Student: The target is an OmpA family protein from a Rhodospirillaceae bacterium, possibly just one domain of it.

Target sequence: MSKRSISKPAAPAASAAKDSQKRQQVASLTPSGDDLLEVRFRAGSSVLTRDVEGRLKAMADKIAPTDSRLQLKAYAEGSGNDTSKARRLSLSRALAVRSFLIENGLRSTRIDVRALGIAHDGGAPDRVDIVLLGR

Starting minibinder: NPEVESDVRSYLGLAKYVEPMTKEFLRGFISDLQDFLRRNPGLAGAVIAALKNALRAFQRELRRKEAAD

Structure prediction before any mutation:
Amino acid sequence: MSKRSISKPAAPAASAAKDSQKRQQVASLTPSGDDLLEVRFRAGSSVLTRDVEGRLKAMADKIAPTDSRLQLKAYAEGSGNDTSKARRLSLSRALAVRSFLIENGLRSTRIDVRALGIAHDGGAPDRVDIVLLGR
Amino acid sequence: NPEVESDVRSYLGLAKYVEPMTKEFLRGFISDLQDFLRRNPGLAGAVIAALKNALRAFQRELRRKEAAD
């Protein structure tokens, strides 16, 4: 008798990692930007923490000598009744990151800002994703 | 009302940064500010004037970006 209902899986089936879909398929259509950095924010805040500033500077130093462009995709937590505040906070967050990058050697023409308000992708609600755009 | 004052500061503070705003952002942002003005007719006249000036700047930038397409 091989089959008793599988008791609760103690072994993490996560070892079977469903990473089967690498980005290669998507890259053939457009470069799937690897997120260079995810910047998290405290609720209601657009302040960069010292740890985040260190990571941004390291990234800026690596990117500055290239010709790459960056996209900043910014989000803020909100409910359906408060989309205006989320839209505005997401812009403030993108601008804070953009200003820091400019101060650290990136020209503003290399930085594309997308203030997207409330996230709908299941990711962290209070964040900015920094994405490498193709050349 | 402190929440209304916070919103006013937010709208006026962002008026300096129209260049990085996308067309999609500006359309929603303008609609939000128009609704805000409609809901708050009792604001001080100077505040209403400042918000209307900001609104005009946002509308001008949206038209400029749409014409560039």
């Amino acid at each position: 008798m091989s089959k008793r209902s599988i008791s609760k899986p103690a072994a993490p089936a996560a070892s079977a990692a469903k990473d089967s879909q690498k980005r290669q398929q998507v890259a053939s259509l457009t470069p799937s930007g690897d997120d260079l950095l995810e910047v998290r924010f405290r609720a209601g805040s657009s302040v960069l923490t010292r740890d985040v500033e260190g990571r941004l500077k390291a990234m800026a130093d690596k990117i500055a000598p290239t010709d790459s462009r960056l996209q900043l995709k910014a989000y803020a937590e909100g409910s359906g009744n408060d989309t205006s505040k989320a839209r505005r906070l997401s812009l403030s967050r993108a601008l804070a990151v953009r200003s820091f990058l400019i101060e650290n050697g990136l020209r503003s023409t290399r930085i594309d800002v997308r203030a997207l308000g409330i996230a709908h992708d299941g990711g962290a609600p209070d964040r900015v994703d920094i994405v490498l755009l193709g050349r | 009302n402190p929440e209304v004052e916070s919103d006013v500061r937010s709208y006026l503070g962002l008026a300096k940064y129209v260049e990085p705003m996308t067309k999609e952002f500006l359309r929603g942002f303008i609609s939000d500010l128009q609704d805000f003005l409609r809901r708050n007719p009792g604001l001080a006249g100077a505040v209403i004037a400042a918000l209307k000036n900001a609104l005009r700047a946002f509308q001008r930038e949206l038209r400029r970006k749409e014409a560039a397409d």

Tutor: All the structures here are computer models, and every effect on binding is predicted from them, not measured.

Student: The first mutant combines Tyr17Met, Glu19Leu, Thr22Gln and Phe25Tyr in the binder. What happens?

Tutor: In the starting design, Tyr17 rests on the target's Leu95, Glu19 grazes Arg98, Thr22 lies against Arg114, and Phe25 sits against Arg87, Leu91 and Ala115. The mutant is a much poorer predicted binder, so the starting design remains the parent. Met17 keeps Leu95, Leu19 makes no lasting contact, Gln22 hydrogen-bonds to Arg114, and the binder's Phe29 picks up Leu91. Tyr25 retains only Ala115. Its hydroxyl may fit poorly there, though any of the four mutations could contribute.

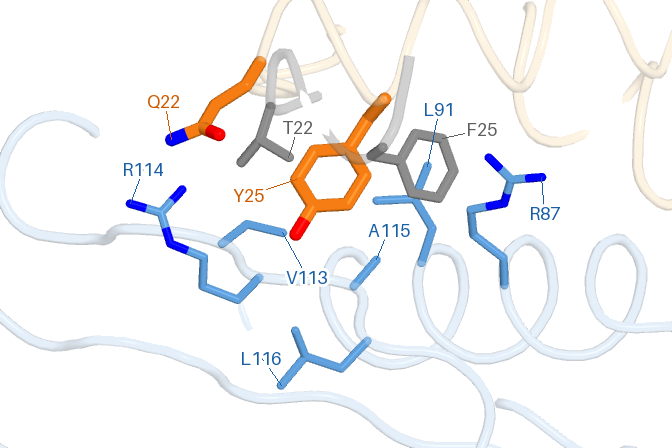
Phe25Tyr and Thr22Gln near the target's Arg87, Leu91, Arg114 and Ala115, with old side chains gray, new ones orange and target residues blue. In every panel, a dashed line is a polar contact in that particular model; some don't hold up in repeat predictions, and the text doesn't count them.

Student: What about Phe29Glu by itself?

Tutor: Phe29, in the binder's second helix, leans on the target's Arg88. The modelled interaction gets far weaker. Glu29 forms salt bridges with Arg87 and Arg88, but the binder loses the hydrogen bonds from Ser10 to Arg88 and Tyr11 to Ser84, along with Pro20's contact with Leu95. The ring probably supports the surrounding interface in a way that charge pairing cannot replace.

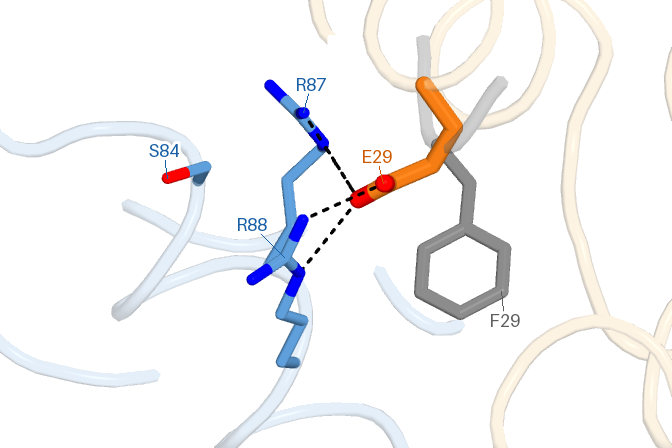
Phe29Glu with the target's Ser84, Arg87 and Arg88.

Student: And Tyr11Phe?

Tutor: Tyr11, in the first helix, hydrogen-bonds to the target's Ser84 and lies against Arg88. Removing its hydroxyl is predicted to boost binding, and this mutant becomes the parent. Phe11 keeps the Arg88 contact without the hydrogen bond. Perhaps that bond did not repay the cost of taking the hydroxyl out of water, but the contacts alone don't explain the gain.

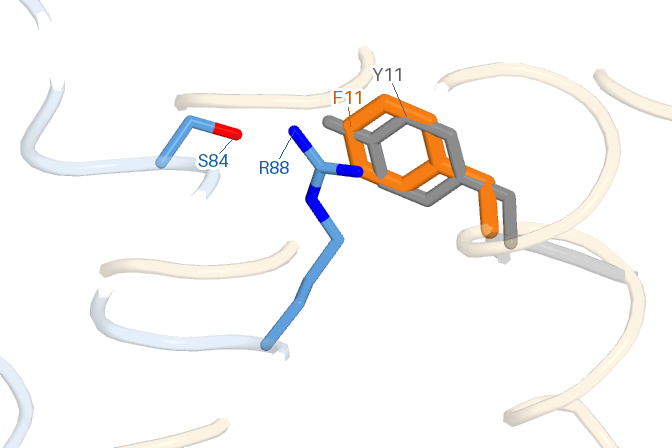
Tyr11Phe beside the target's Ser84 and Arg88.

Student: How do Ser10Asp and Pro20Glu fare together?

Tutor: Ser10 touches and hydrogen-bonds to the target's Arg88, while Pro20, at the end of the first helix, meets Leu95 and Val113. The pair brings a predicted gain, and both are carried forward. Asp10 makes a salt bridge with Arg88, and Glu20 makes one with Arg98 while still touching Leu95. Acidic side chains plausibly suit this arginine-rich surface, though neither mutation can be credited separately.

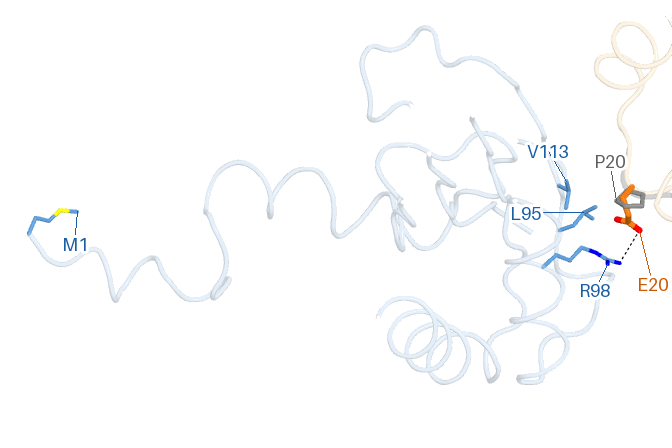
Pro20Glu near the target's Leu95, Arg98 and Val113.

Student: Next come Glu3Gln, Asp10Glu, Phe29Thr and Asp32Gln.

Tutor: Glu3 pairs with the target's Lys85, and Asp10 with Arg88, which Phe29 also touches. Asp32 hydrogen-bonds to Ser84 and forms a salt bridge with Arg87. The predicted loss is large, and the model cannot place this mutant reliably, so its contacts are unknown. Removing two negative charges and an aromatic ring at once may strip away too much support.

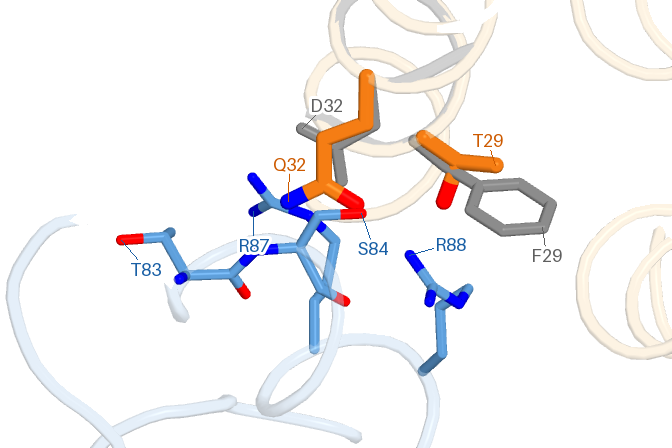
Asp32Gln and Phe29Thr overlaid on the parent's pose, near the target's Ser84, Arg87 and Arg88.

Student: What do Glu3Leu, Leu14Phe, Tyr17Phe and Phe25Met do?

Tutor: Glu3 has its salt bridge to the target's Lys85, Leu14 nestles against Arg88 and Leu91, Tyr17 covers Leu95, and Phe25 spans Arg87, Leu91 and Ala115. This set is predicted to diminish binding sharply. Leu3 only brushes Lys85. Phe14 extends to Leu95, Phe17 adds Arg98 and Val113, and Met25 shifts to Val113 and Arg114. Elsewhere in the binder, Phe29 gains Arg87 and Leu91, while Met21 loses Leu91 and Glu20 stops lying against Leu95 and Arg98. The hydrophobic cluster seems to rearrange into a poorer fit despite its new contacts.

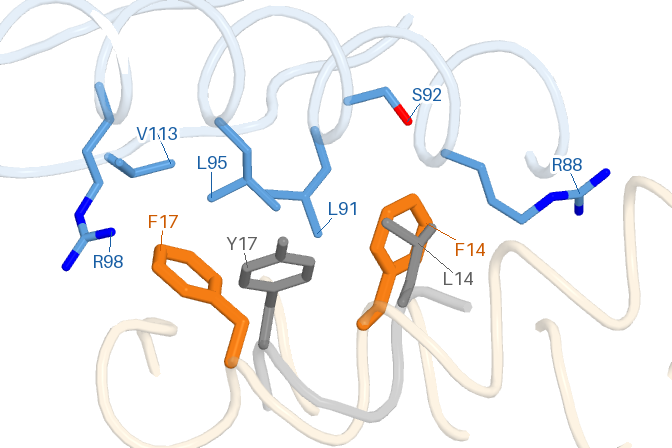
Leu14Phe and Tyr17Phe with the target's Arg88, Leu91, Leu95, Arg98 and Val113.

Student: Suppose the mutations are Tyr17Met, Glu20Ile, Phe25Met and Asp32Asn.

Tutor: Tyr17 and Glu20 share the target's Leu95, and Glu20 also pairs with Arg98. Phe25 contacts Arg87, Leu91 and Ala115, and Asp32 holds Ser84 and Arg87. The result is a far poorer predicted binder. Met17 and Ile20 stay on Leu95 and Asn32 stays on Ser84, but the salt bridges to Arg98 and Arg87 vanish, as does the hydrogen bond to Ser84. Met25 keeps only Ala115, and the binder's Met21 leaves Leu91 as Phe29 picks up Leu91 and Arg87. Both polar and hydrophobic losses could be responsible.

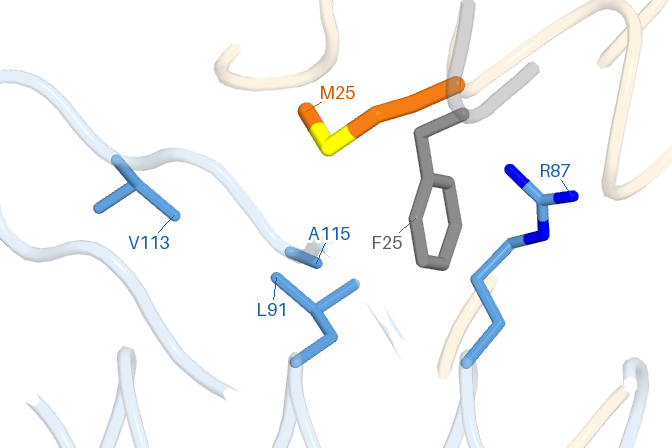
Phe25Met among the target's Arg87, Leu91, Val113 and Ala115.

Student: How about Phe11Gln, Tyr17Phe, Met21Trp and Gly28Trp?

Tutor: Phe11 rests on the target's Arg88 and Tyr17 on Leu95. Met21, in the loop between the first two helices, touches Leu91, and Gly28 skims Arg87. The modelled interaction weakens greatly, with no trustworthy arrangement of the complex. Tryptophan may be too bulky at either site, especially in place of glycine, and the ring at position 11 is lost as well.

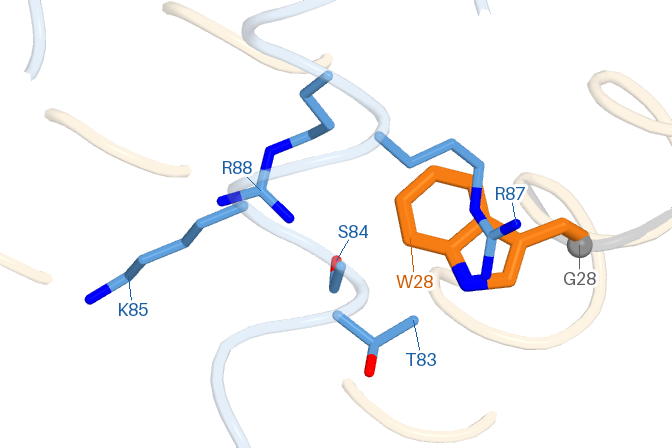
Gly28Trp superimposed on the parent's pose, near the target's Ser84, Arg87 and Arg88.

Student: What is the effect of Glu5Arg with Ser31Gly?

Tutor: Neither Glu5 nor Ser31 is in consistent contact with the target. Predicted binding is about the same, and the parent is kept. Arg5 and Gly31 also stay clear of the target, which probably explains why even a charge reversal is tolerated.

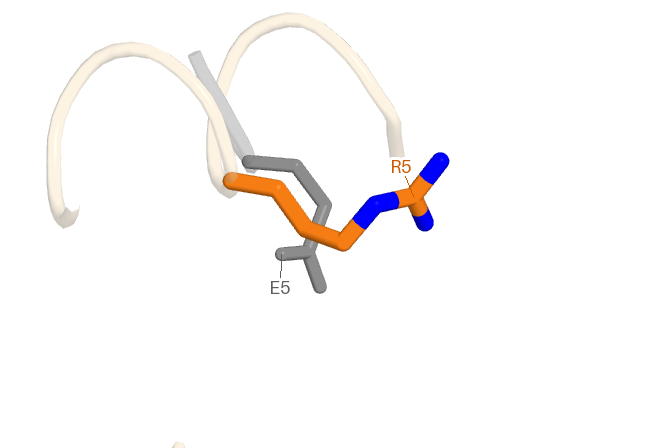
Glu5Arg, with no target residue close enough to draw.

Student: Now take Leu14Ala, Glu20Asp, Thr22Asn and Phe25Ile.

Tutor: Leu14 and Phe25 both meet the target's Leu91, with Leu14 also on Arg88 and Phe25 on Arg87 and Ala115. Glu20 reaches Leu95 and Arg98, and Thr22 touches Arg114. There is a steep predicted loss, and the binder's position becomes uncertain. Shrinking two of the side chains around Leu91 could leave gaps, although the other mutations may matter too.

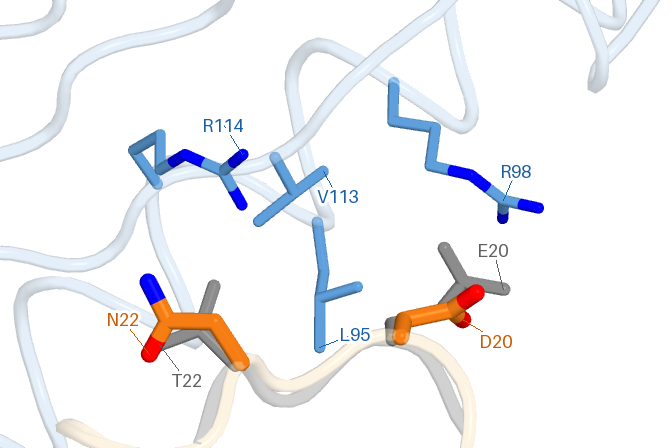
Glu20Asp and Thr22Asn laid over the parent's pose, with the target's Leu95, Arg98, Val113 and Arg114.

Student: What does Asp69Ala do?

Tutor: Asp69 is the binder's last residue and makes no regular contact with the target. The modelled interaction is essentially unchanged, so the mutation is not retained. Ala69 doesn't engage the target either, and this end of the chain appears to contribute little.

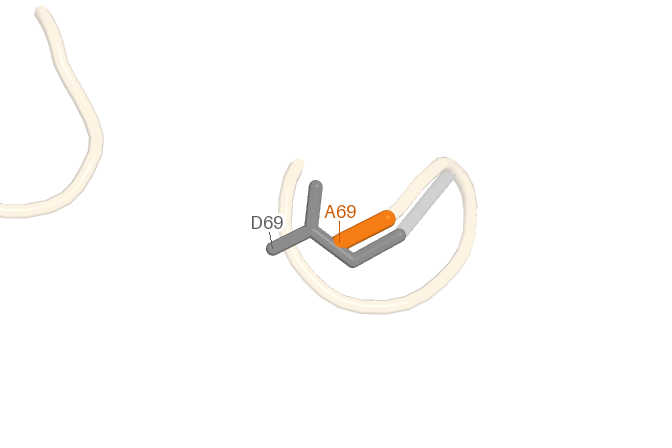
Asp69Ala, with no target residue near enough to be shown.

Student: And Gly13Arg?

Tutor: Gly13 sits in the first helix without any stable target contact. The mutant is neither a better nor a poorer predicted binder to any clear degree, and the parent stays. Arg13 does reach the target's Ser92 with a hydrogen bond. A bond at the rim may be worth little when water offers similar ones and a long side chain must give up its freedom.

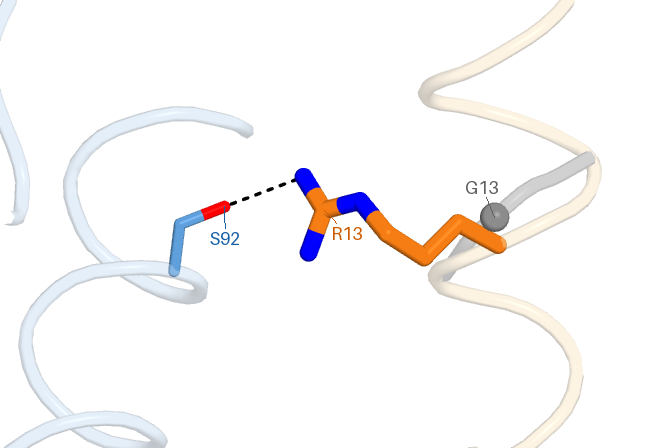
Gly13Arg next to the target's Ser92.

Student: What happens with Glu3Gln and Leu14Glu?

Tutor: Glu3 is paired with the target's Lys85, and Leu14 lies against Arg88 and Leu91. Together the mutations are predicted to diminish binding severely, and no dependable docking emerges. Putting a charge against the greasy Leu91 is a likely cost, even with Arg88 nearby, but this mutant cannot separate that from losing Glu3's charge.

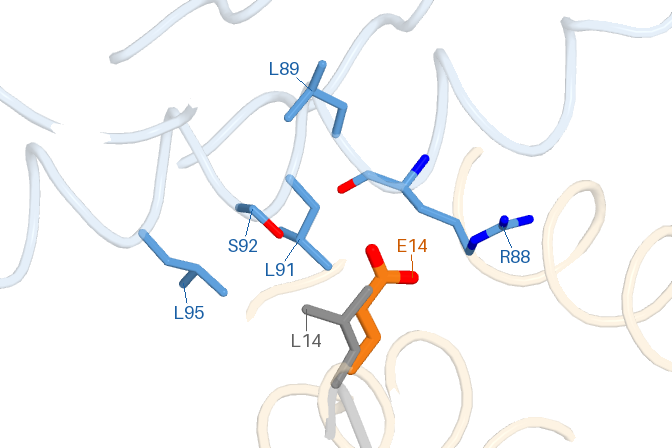
Leu14Glu overlaid on the parent's pose, near the target's Arg88, Leu91 and Leu95.

Student: What about Leu14Arg alone?

Tutor: This replaces the same leucine against the target's Arg88 and Leu91. The modelled interaction becomes much weaker, and the model fails to settle on a placement. Here position 14 alone is responsible. Arginine probably spoils the hydrophobic fit with Leu91 while bringing a like charge close to Arg88.

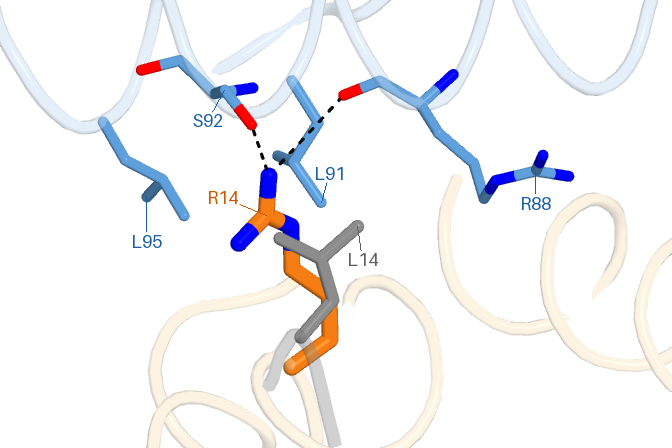
Leu14Arg with the target's Arg88, Leu91, Ser92 and Leu95.

Student: And Glu5Arg on its own?

Tutor: Glu5, early in the first helix, lies outside the interface. There is no appreciable predicted gain or loss, so the parent stands. Arg5 finds no partner on the target, matching its behavior alongside Ser31Gly.

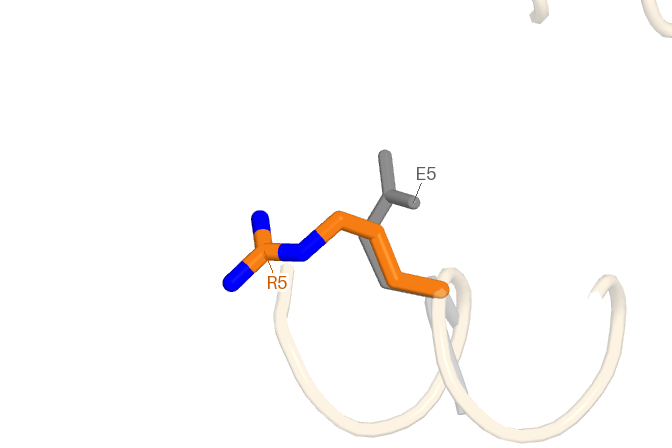
Glu5Arg, shown without target residues because none is close enough.

Student: How does the combination of Asp7Tyr, Phe11Asn, Phe25Tyr and Asp32Glu do?

Tutor: Asp7 forms a salt bridge with the target's Arg88, which Phe11 also touches. Phe25 lies on Arg87, Leu91 and Ala115, and Asp32 engages Ser84 and Arg87. This is a much poorer predicted binder, with a position too uncertain to read contacts from. Arg88 is deprived of both an acid and a ring, and Arg87's partners change too, so the damage may have several sources.

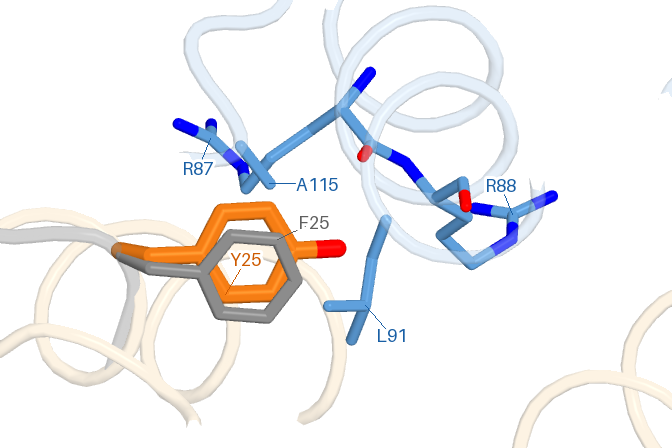
Phe25Tyr superimposed on the parent's pose, with the target's Arg87, Arg88, Leu91 and Ala115.

Student: What about Glu3Gln, Glu19Asp, Glu20Val and Phe58Leu?

Tutor: Glu3 makes a salt bridge with the target's Lys85, and Glu20 makes one with Arg98 while touching Leu95. Glu19 and Phe58, the latter in the third helix, have no persistent target contacts. The modelled interaction gets stronger, and all four mutations enter the parent. Gln3 just grazes Lys85, Val20 lightly brushes Leu95, Arg98 and Val113, and Asp19 and Leu58 remain off the interface. These contacts don't account for the gain, but they suggest that both outlying salt bridges are dispensable.

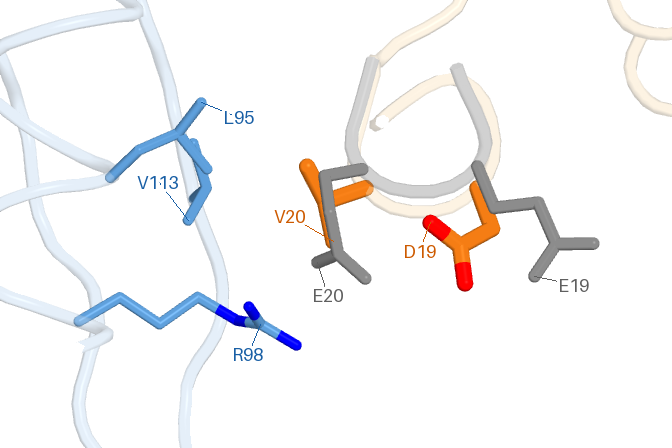
Glu20Val and Glu19Asp near the target's Leu95, Arg98 and Val113.

Student: What follows from Met21Gln and Asp32Val?

Tutor: Met21 contacts the target's Leu91, while Asp32 has its hydrogen bond to Ser84 and salt bridge to Arg87. A large predicted loss follows, and the model offers no reliable complex. A polar group replaces a hydrophobic one by Leu91, and a hydrophobic group replaces the acid by Arg87. Either mismatch could be the cause.

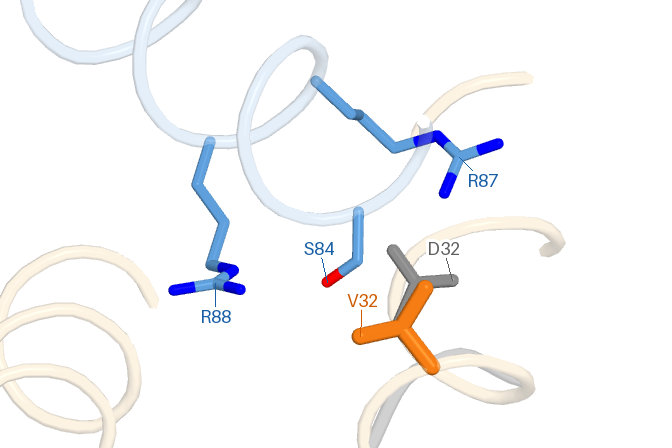
Asp32Val laid over the parent's pose, near the target's Ser84, Arg87 and Arg88.

Student: And Leu14Arg with Gly28Asn?

Tutor: Leu14 sits against the target's Arg88 and Leu91, and Gly28 hydrogen-bonds to Arg87 through its backbone. The pair is predicted to diminish binding heavily, leaving the binder's placement unresolved. Leu14Arg caused a large predicted loss by itself in the previous parent, so this says little about Asn28.

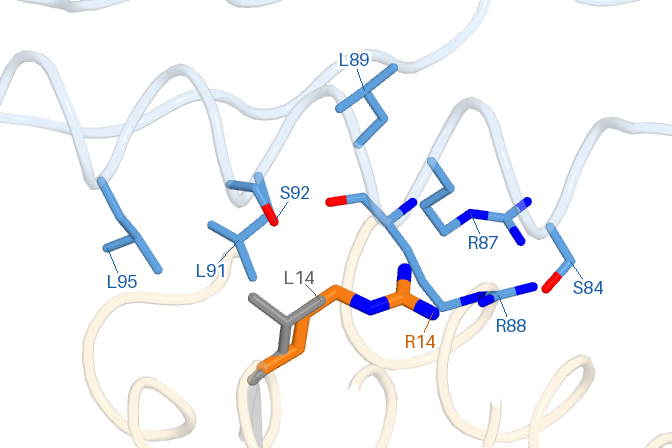
Leu14Arg overlaid on the parent's pose, with the target's Arg87, Arg88, Leu91 and Leu95.

Student: Which design comes out best overall?

Tutor: The current parent, which differs from the start by Glu3Gln, Ser10Asp, Tyr11Phe, Glu19Asp, Pro20Val and Phe58Leu. It is a far better predicted binder than the starting design, and its interface is modelled with confidence.

Final sequence: NPQVESDVRDFLGLAKYVDVMTKEFLRGFISDLQDFLRRNPGLAGAVIAALKNALRALQRELRRKEAAD

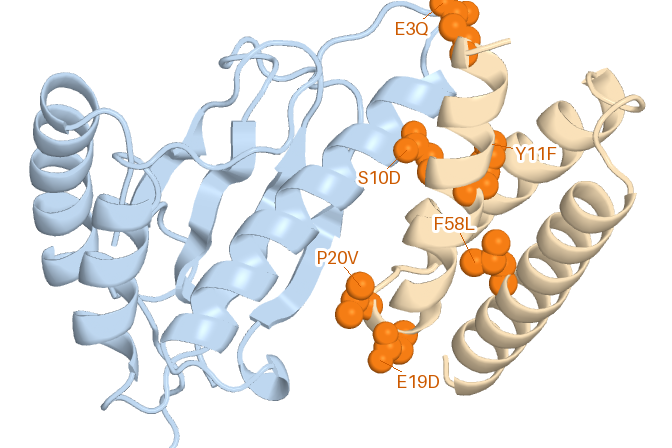
The whole final complex, with the target pale blue, the binder pale orange and side chains that differ from the start as orange spheres.

Student: So what does this target want from a binder?

Tutor: The predictions favor a hydrophobic cluster on the target's Leu91 and Leu95, with acids and aromatic rings around its Arg87 and Arg88. In the binder, Leu14, Met21 and Phe25 cover Leu91, Tyr17 covers Leu95, and Thr22 meets Arg114 on a target strand. Asp7 and Asp10 pair with Arg88, while Phe11 and Phe29 lie against it. Asp32 and the backbone of Gly28 hold Arg87, with Asp32 also bonding to Ser84.

Single mutations give the firmest guidance: phenylalanine is favored over tyrosine at 11 and over glutamate at 29, and leucine over arginine at 14. Every mutant that alters Phe25 or Asp32 is a much poorer predicted binder, though always with other mutations present. Binder positions 5, 13, 31 and 69 tolerate the changes tried, and salt bridges to the target's Lys85 and Arg98 appear optional.

The predictions argue against putting charges into the hydrophobic cluster, reshaping several of its side chains at once, or giving up a well-placed ring just to add a salt bridge.